Editing a nanobody against a Bacteroidales lysozyme

The target was a lysozyme from Bacteroidales, possibly a single domain of the full protein. The site was mostly helical, with hydrophobic side chains flanked by charged ones.

Target sequence: MTEAEAEALLRRDLMKRYALFRSYGKDALLLTVLSYNVGTSALLGYGKRPKSRLLRKLEAGDRDIYREYISYCHYRGRKVKSIERRRKMEFLLLYEK

Starting nanobody (VHH): DVQLVESGGGLVQPGGSLRLSCAASGFTSSALNMGWFRQAPGKEREFIGAIFPVFGRTYYEVSEKGRFTISRDNSKNTLYLQMNSLRPEDTAVYYCAATRYFDWEDPDAYWGQGTLVTVSS

Folding the sequences together gives this model.
């Protein structure tokens, strides 16, 4: 696989994921990043699985979502500090008021 | 392996300008997210801003917006930080970083060795 082919695959993968959250406007990039960590079903819901509280707050215009975002920091049911630090950095980098 | 080499640091007077460069080598994809951080002596590393090229976005920490401009020259695989109206509190080691996804602290993130900027009269 060439570097150009690898770049094209990365771009396509990122854009495909981003398209799922495009309707969230300025929040789309933040949600795309989170979806790589928790999966799209955890955010958007699937079947009987409800839409996340994070997305419901955003859809209602509630901009106070830091606590919801950083709460995605569990592995096998336990809070993991290194994962929480990653969520905090992502929020700092990508959240737009 | 991807390598990032910062350059352009040095001594500058308050009010002056400086442009830092970060040359990337070793198959750096133009899709990589790239950013600038700095660390003043005795302080935690702090985020300045980053480019997210797949999404066409450039982000700045609010306190630095307006004085600092991040740009990238894909033909040279180089990230730039233009710093204007420099102040003594901008004295720090400046680091370039790159990542495929979004986690700058991930072991797979790439970091340069830093370039020192000293702002003093």
């Amino acid at each position: 696989m060439t570097e150009a082919e690898a770049e094209a695959l990365l771009r396509r993968d990122l854009m495909k994921r981003y398209a799922l959250f495009r309707s969230y406007g300025k929040d789309a990039l933040l949600l795309t990043v989170l979806s790589y960590n928790v999966g799209t079903s955890a955010l958007l819901g699937y079947g009987k699985r409800p839409k996340s509280r994070l997305l419901r707050k955003l859809e209602a215009g509630d901009r106070d979502i830091y606590r919801e975002y950083i709460s995605y920091c569990h592995y096998r049911g336990r809070k993991v500090k290194s994962i929480e630090r990653r969520r905090k950095m992502e929020f700092l980098l990508l959240y737009e008021k | 392996d991807v390598q990032l080499v910062e350059s352009g640091g040095g001594l500058v007077q308050p009010g002056g300008s400086l442009r830092l460069s970060c040359a990337a080598s070793g198959f750096t994809s133009s899709a990589l997210n790239m950013g600038w951080f700095r660390q003043a002596p005795g302080k935690e590393r702090e985020f300045i801003g980053a480019i997210f090229p797949v999404f066409g976005r450039t982000y700045y920490e609010v306190s630095e917006k307006g004085r600092f401009t991040i740009s990238r020259d894909n033909s040279k695989n180089t990230l730039y930080l233009q710093m204007n109206s420099l102040r003594p509190e901008d004295t720090a080691v400046y680091y370039c970083a790159a990542t495929r996804y979004f986690d700058w602290e991930d072991p797979d993130a790439y970091w340069g060795q830093g370039t020192l900027v000293t702002v003093s009269s």

Every structure and effect on binding described here was computed by a predictive model, and none was measured. Residues are numbered sequentially along each chain, not by an antibody scheme. Edits were always made in the binder's variable loops (CDR1 to CDR3), and each trial was compared with the parent sequence, the best design up to that point.

Trial 1, F27K/F102M, ranked worse than the starting design. It replaced aromatic rings in CDR1 and CDR3 with flexible side chains. Neither design could be placed reliably on the target, so contacts could not explain the difference.

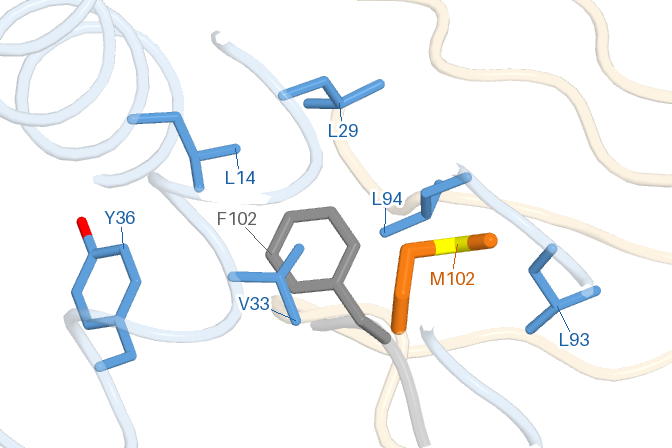
F102M near target L14, V33, L93 and L94, with the old side chain in gray, the new one in orange and target residues in blue. These views use one predicted model apiece and draw its polar contacts as dashes; a bond that most other predictions lack is treated as absent in the text.

Trial 2, T28I/N33V/R57Y, ranked far better and became the parent sequence. A defined binding pose emerged. In CDR1, the backbone of I28 hydrogen-bonded to target E3, and binder V33 grazed target L93. In CDR2, Y57 lay against target L29 and L94 and hydrogen-bonded to the L93 backbone. The more hydrophobic side chains probably suited this leucine-rich surface, though no single edit could be credited.

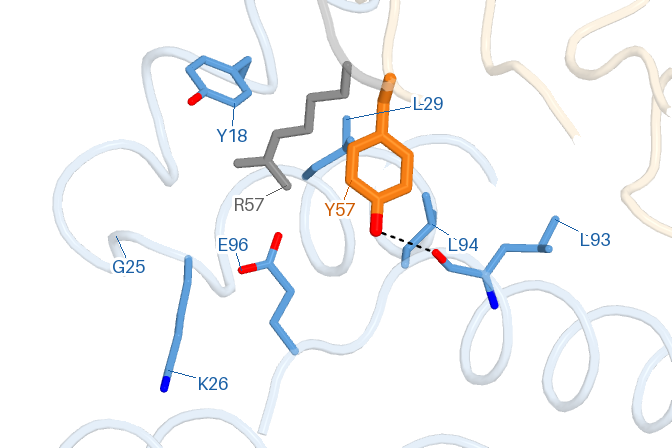
R57Y with target residues including L29, L93, L94 and E96.

Trial 3, S29F/Y101F/E105G, was predicted to impair binding severely, and left no dependable pose. In the parent sequence, S29 of CDR1 had hydrogen-bonded to the backbone of target E3, while in CDR3, Y101 had rested on target R86 and E105 had formed a salt bridge with target R85. Crowding at position 29 and the missing charge were both plausible causes.

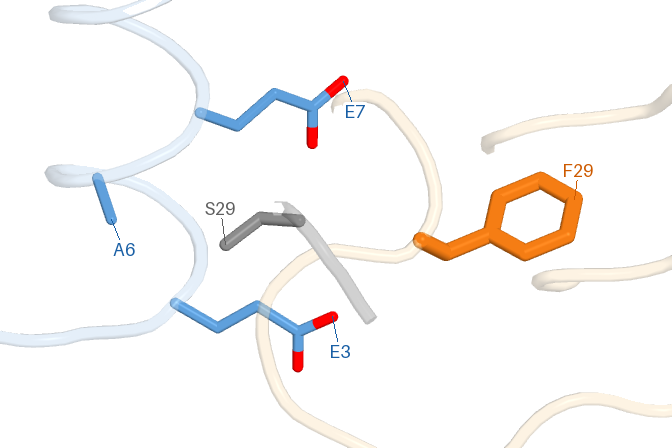
S29F laid onto the earlier design's pose, beside target E3, A6 and E7.

In trial 4, F55S/F102L ranked far worse, and the binder's placement became uncertain. F55 in CDR2 had covered target L14, M15, Y18 and L29, and F102 in CDR3 had nestled among target V33, M89, E90, L93 and L94. The smaller replacements probably filled these largely hydrophobic patches poorly.

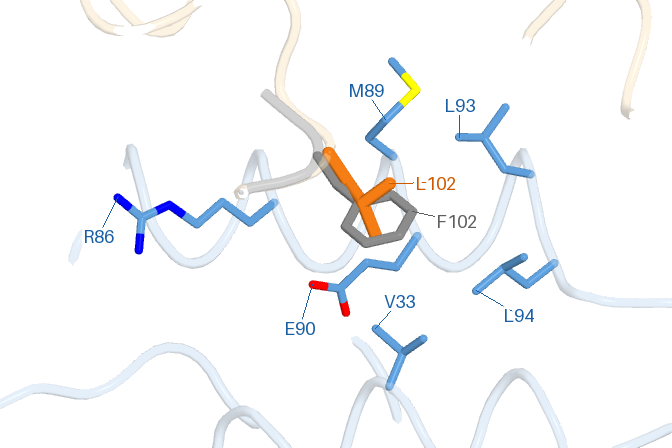
F102L laid onto the earlier design's pose, near target V33, M89, L93 and L94.

Trial 5, F55L/D103N, was computed to be strongly unfavorable and gave no reliable pose. Leucine kept position 55 hydrophobic but lacked the broad ring, while asparagine removed the charge that had paired D103 of CDR3 with target R85. Either loss could have been responsible.

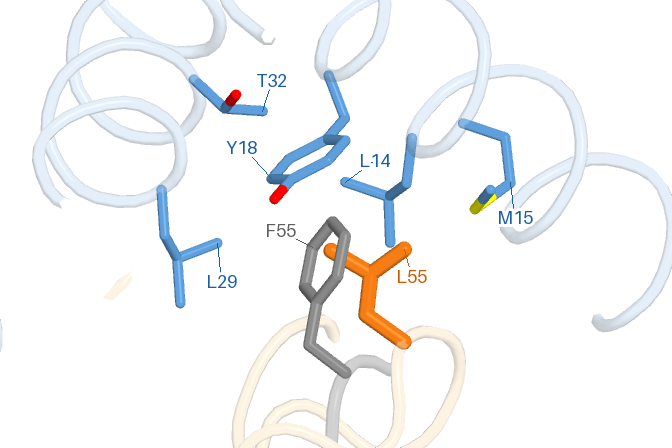
F55L with target L14, M15, Y18, L29 and T32.

Trial 6, F27H/Y57R, was predicted to improve binding, and both edits were carried forward. Where F27 had leaned on target E3 and A6, H27 hydrogen-bonded to E3. The restored R57 gave up tyrosine's bond to the target L93 backbone, but still lay along target L29 and L94 and added a salt bridge to E96. Binder S29 also gained a hydrogen bond to target E3. Both edits gave an acidic target residue a polar partner, which may explain the gain.

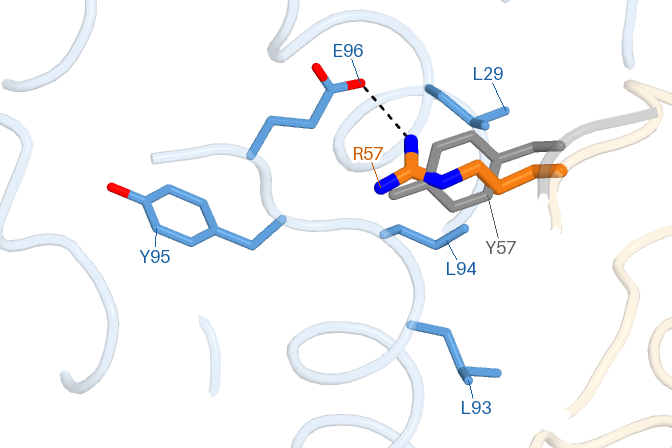
Y57R with target L29, L93, L94, Y95 and E96.

Trial 7 introduced R57H/Y59D in CDR2 and ranked far worse. H57 stayed against target L29 and L94 and bonded to the L93 backbone, but the salt bridge to E96 disappeared. Y59 had covered target L92 and L93, whereas D59 reached only L93. A carboxylate was probably a poor neighbor for these leucines.

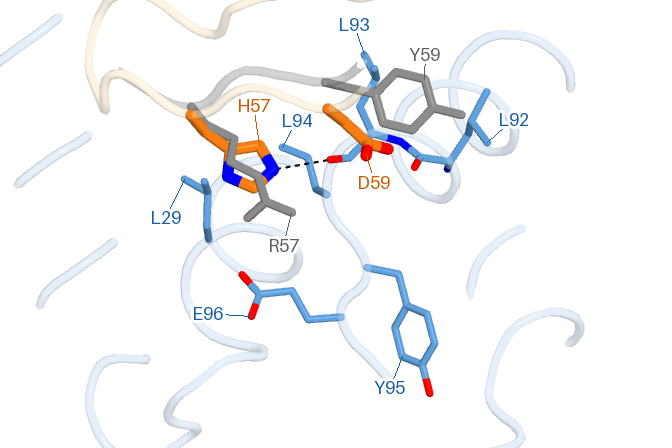
R57H/Y59D near target L29, L92, L93, L94 and E96.

Trial 8, H27F/S29F/V54P, was predicted to be highly damaging, with no clear pose remaining. The CDR1 edits removed side chains that had hydrogen-bonded to target E3. V54 in CDR2 had contacted target R11 and L14 and bonded to R11 through its backbone, an arrangement that proline's constrained ring may have distorted.

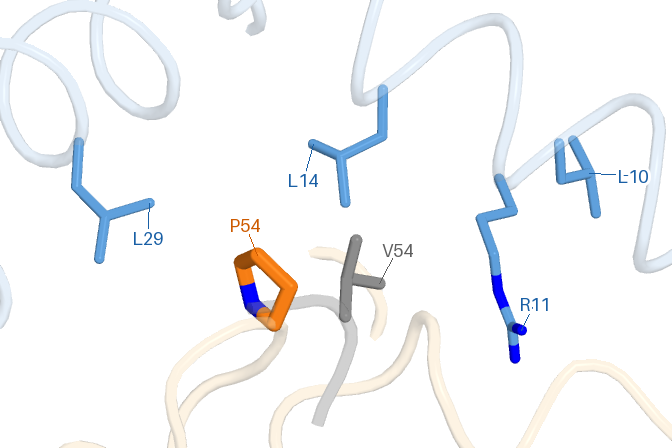
V54P with target L10, R11, L14 and L29.

With H27F/P53G/E105R, trial 9 was predicted to bind worse. F27 exchanged the hydrogen bond to target E3 for packing against E3, A4 and E7, and binder S29 and S30 gained hydrogen bonds to target E7. In CDR2, G53 lost proline's faint contact with target R11. R105 put a positive charge beside target R85, probably turning attraction into repulsion.

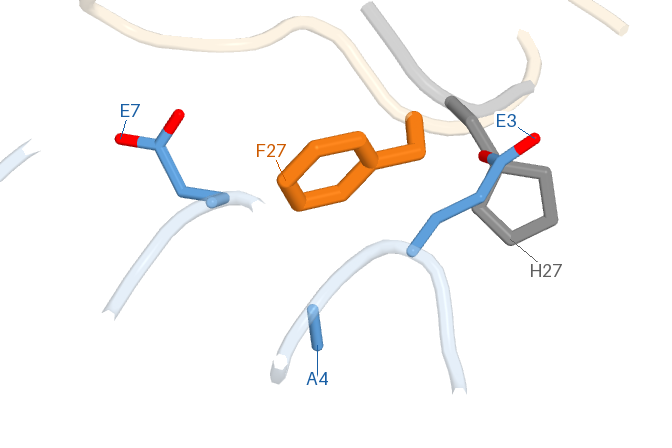
H27F near target E3, A4 and E7, with the old binder laid onto the new pose.

Trial 10, A31L/A109S, ranked better and became the parent sequence. Neither position 31 in CDR1 nor position 109 in CDR3 touched the target consistently, before or after. The contacts did not explain the gain, although an effect on loop shape was possible.

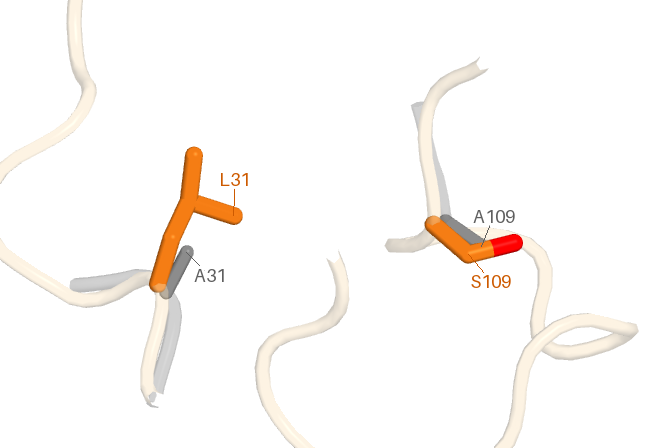
A31L/A109S, with no target residue close enough to be drawn.

Trial 11, S30R/R57G/Y59R, was computed to be very unfavorable. R30 in CDR1 only brushed target L10, as serine had. G57 and R59 made no lasting target contact, giving up the packing on target L29, L92, L93 and L94 at those positions and the salt bridge to E96. Binder F47 and A50 picked up contacts with target L92 and L93, apparently too little to compensate.

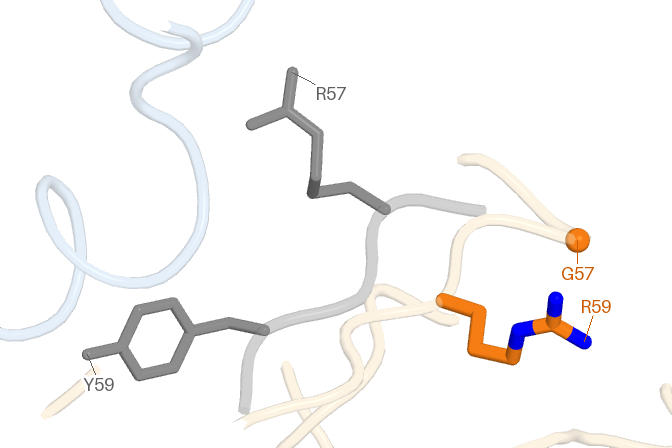
R57G/Y59R with the old binder laid onto the new pose and no target residue near enough to be drawn.

In trial 12, H27F/S29F ranked far worse and could not be positioned with confidence. Both original side chains had hydrogen-bonded to target E3, and S29 had also sat against target A6 and E7. Phenylalanine could not supply those bonds and was probably too bulky at position 29.

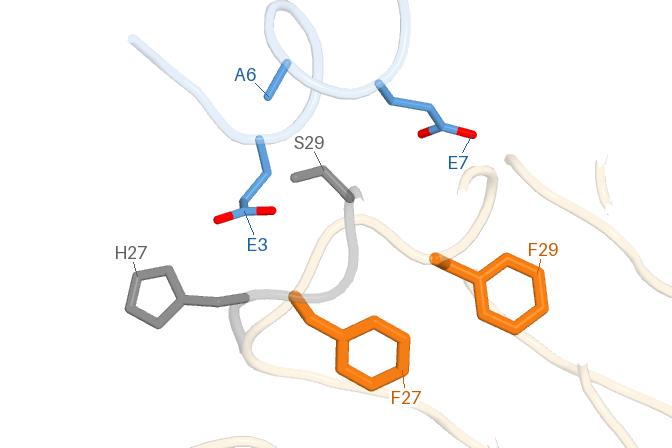
H27F/S29F laid onto the earlier design's pose, beside target E3, A6 and E7.

Trial 13, F55Y/R57L/Y59W, was predicted to impair binding greatly, and the pose became uncertain. These CDR2 edits added a hydroxyl at the hydrophobic patch around target L14, removed the charge facing target E96, and enlarged the ring over target L92 and L93. Their separate costs could not be told apart.

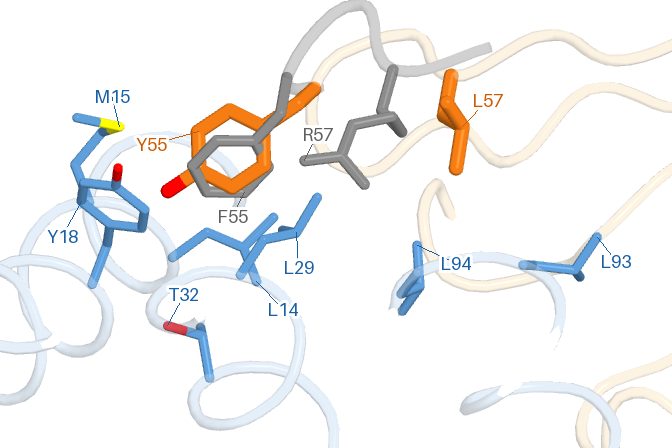
F55Y/R57L near target L14, M15, Y18, L29 and L94.

Trial 14, S29F/Y101F, was predicted to bind far worse, again without a trustworthy pose. Unlike trial 3, it kept binder E105, so a large drop did not require losing that charge. Replacing the small serine beside target E3 seemed the likelier cause, but removing the hydroxyl of Y101, next to target R86, may also have mattered.

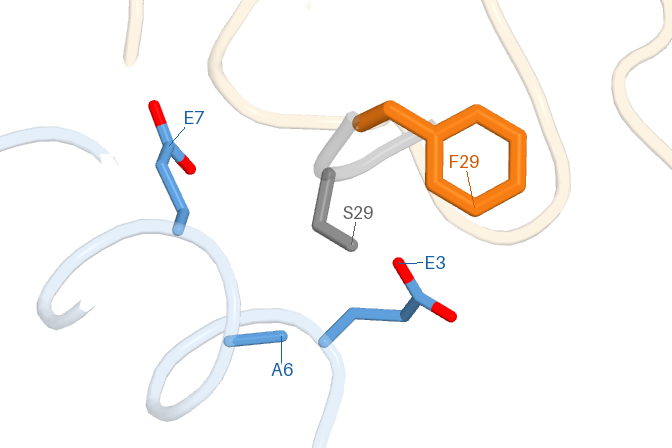
S29F overlaid on the earlier design's pose, with target E3, A6 and E7.

Trial 15, L32F/R57K, ranked worse. F32 in CDR1 kept leucine's contact with target L10 and also reached Y36. K57 preserved the salt bridge to target E96 but lost arginine's packing and hydrogen bond with L94, suggesting that charge alone was not enough. Binder I28, F52 and F102 also lost contacts, so the larger ring at position 32 may have disturbed the fit.

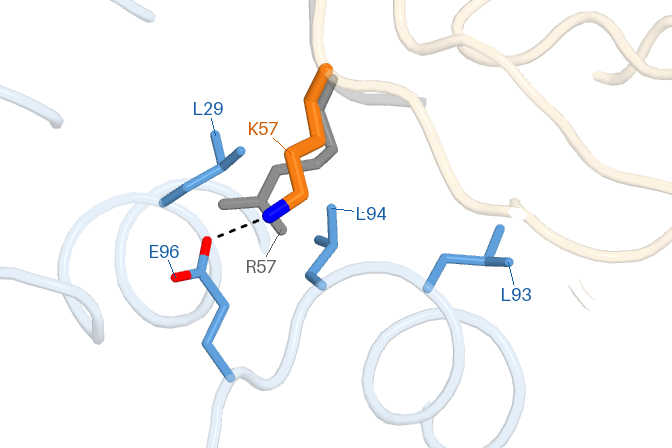
R57K with target L29, L93, L94 and E96.

Trial 16, H27F/E105R, was computed to be strongly unfavorable. F27 only skimmed target E3 and A6, without histidine's hydrogen bond, and R105 faced target R85 with a like charge where there had been a salt bridge. The drop was larger than in trial 9, but that trial had included P53G and used a different parent sequence.

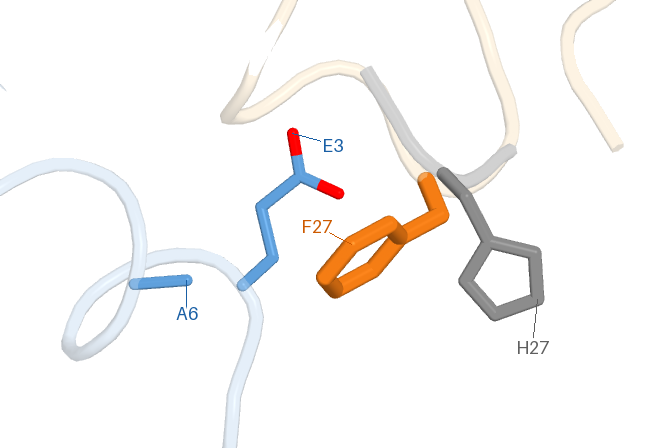
H27F beside target E3 and A6.

Trial 17, G26P/F102I, was predicted to be very damaging and yielded no settled pose. G26 in CDR1 had scarcely met target E3, but proline could have reshaped the loop. Branched isoleucine probably could not match the fit of the F102 ring among target V33, M89, E90, L93 and L94.

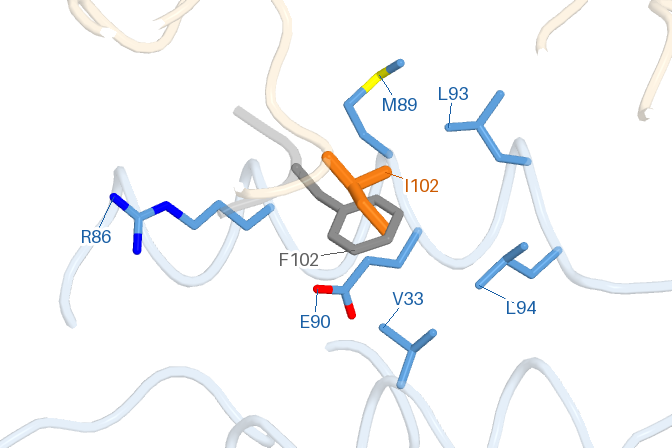
F102I near target V33, M89, E90, L93 and L94.

The best design overall came from trial 10 and carried F27H/T28I/A31L/N33V/A109S, with position 57 back at its original arginine. It ranked far better than the start, and its predicted interface was moderately confident.

Final sequence: DVQLVESGGGLVQPGGSLRLSCAASGHISSLLVMGWFRQAPGKEREFIGAIFPVFGRTYYEVSEKGRFTISRDNSKNTLYLQMNSLRPEDTAVYYCAATRYFDWEDPDSYWGQGTLVTVSS

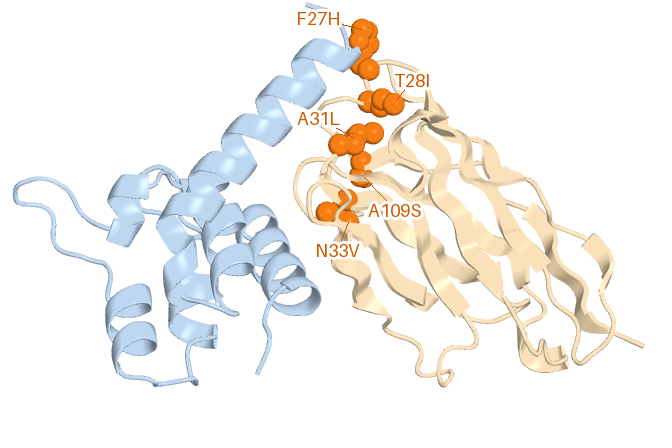
The whole final complex, with the target in pale blue, the binder in pale orange and side chains that differ from the start as orange spheres.

The predictions favored a binder with a hydrophobic center and polar partners for the surrounding charges. At the center, binder F55 covered target L14, M15, Y18 and L29, supported by binder F52 and V54, while binder F102 sat among target V33, M89, L93 and L94. Binder Y59 covered target L92 and L93, and arginine at position 57 combined packing with a salt bridge to target E96. In CDR1, the favored partners for target E3 were histidine at 27 and a small serine at 29. In CDR3, acidic D103, E105 and D106 matched target R85 and R86.

The predictions disfavored designs that replaced F55 or F102, even with other hydrophobic residues, put phenylalanine at 29, placed a charge at 59, or set a positive charge against target R85. Because every trial combined edits, these preferences were inferred from recurring patterns and contacts, and none was isolated.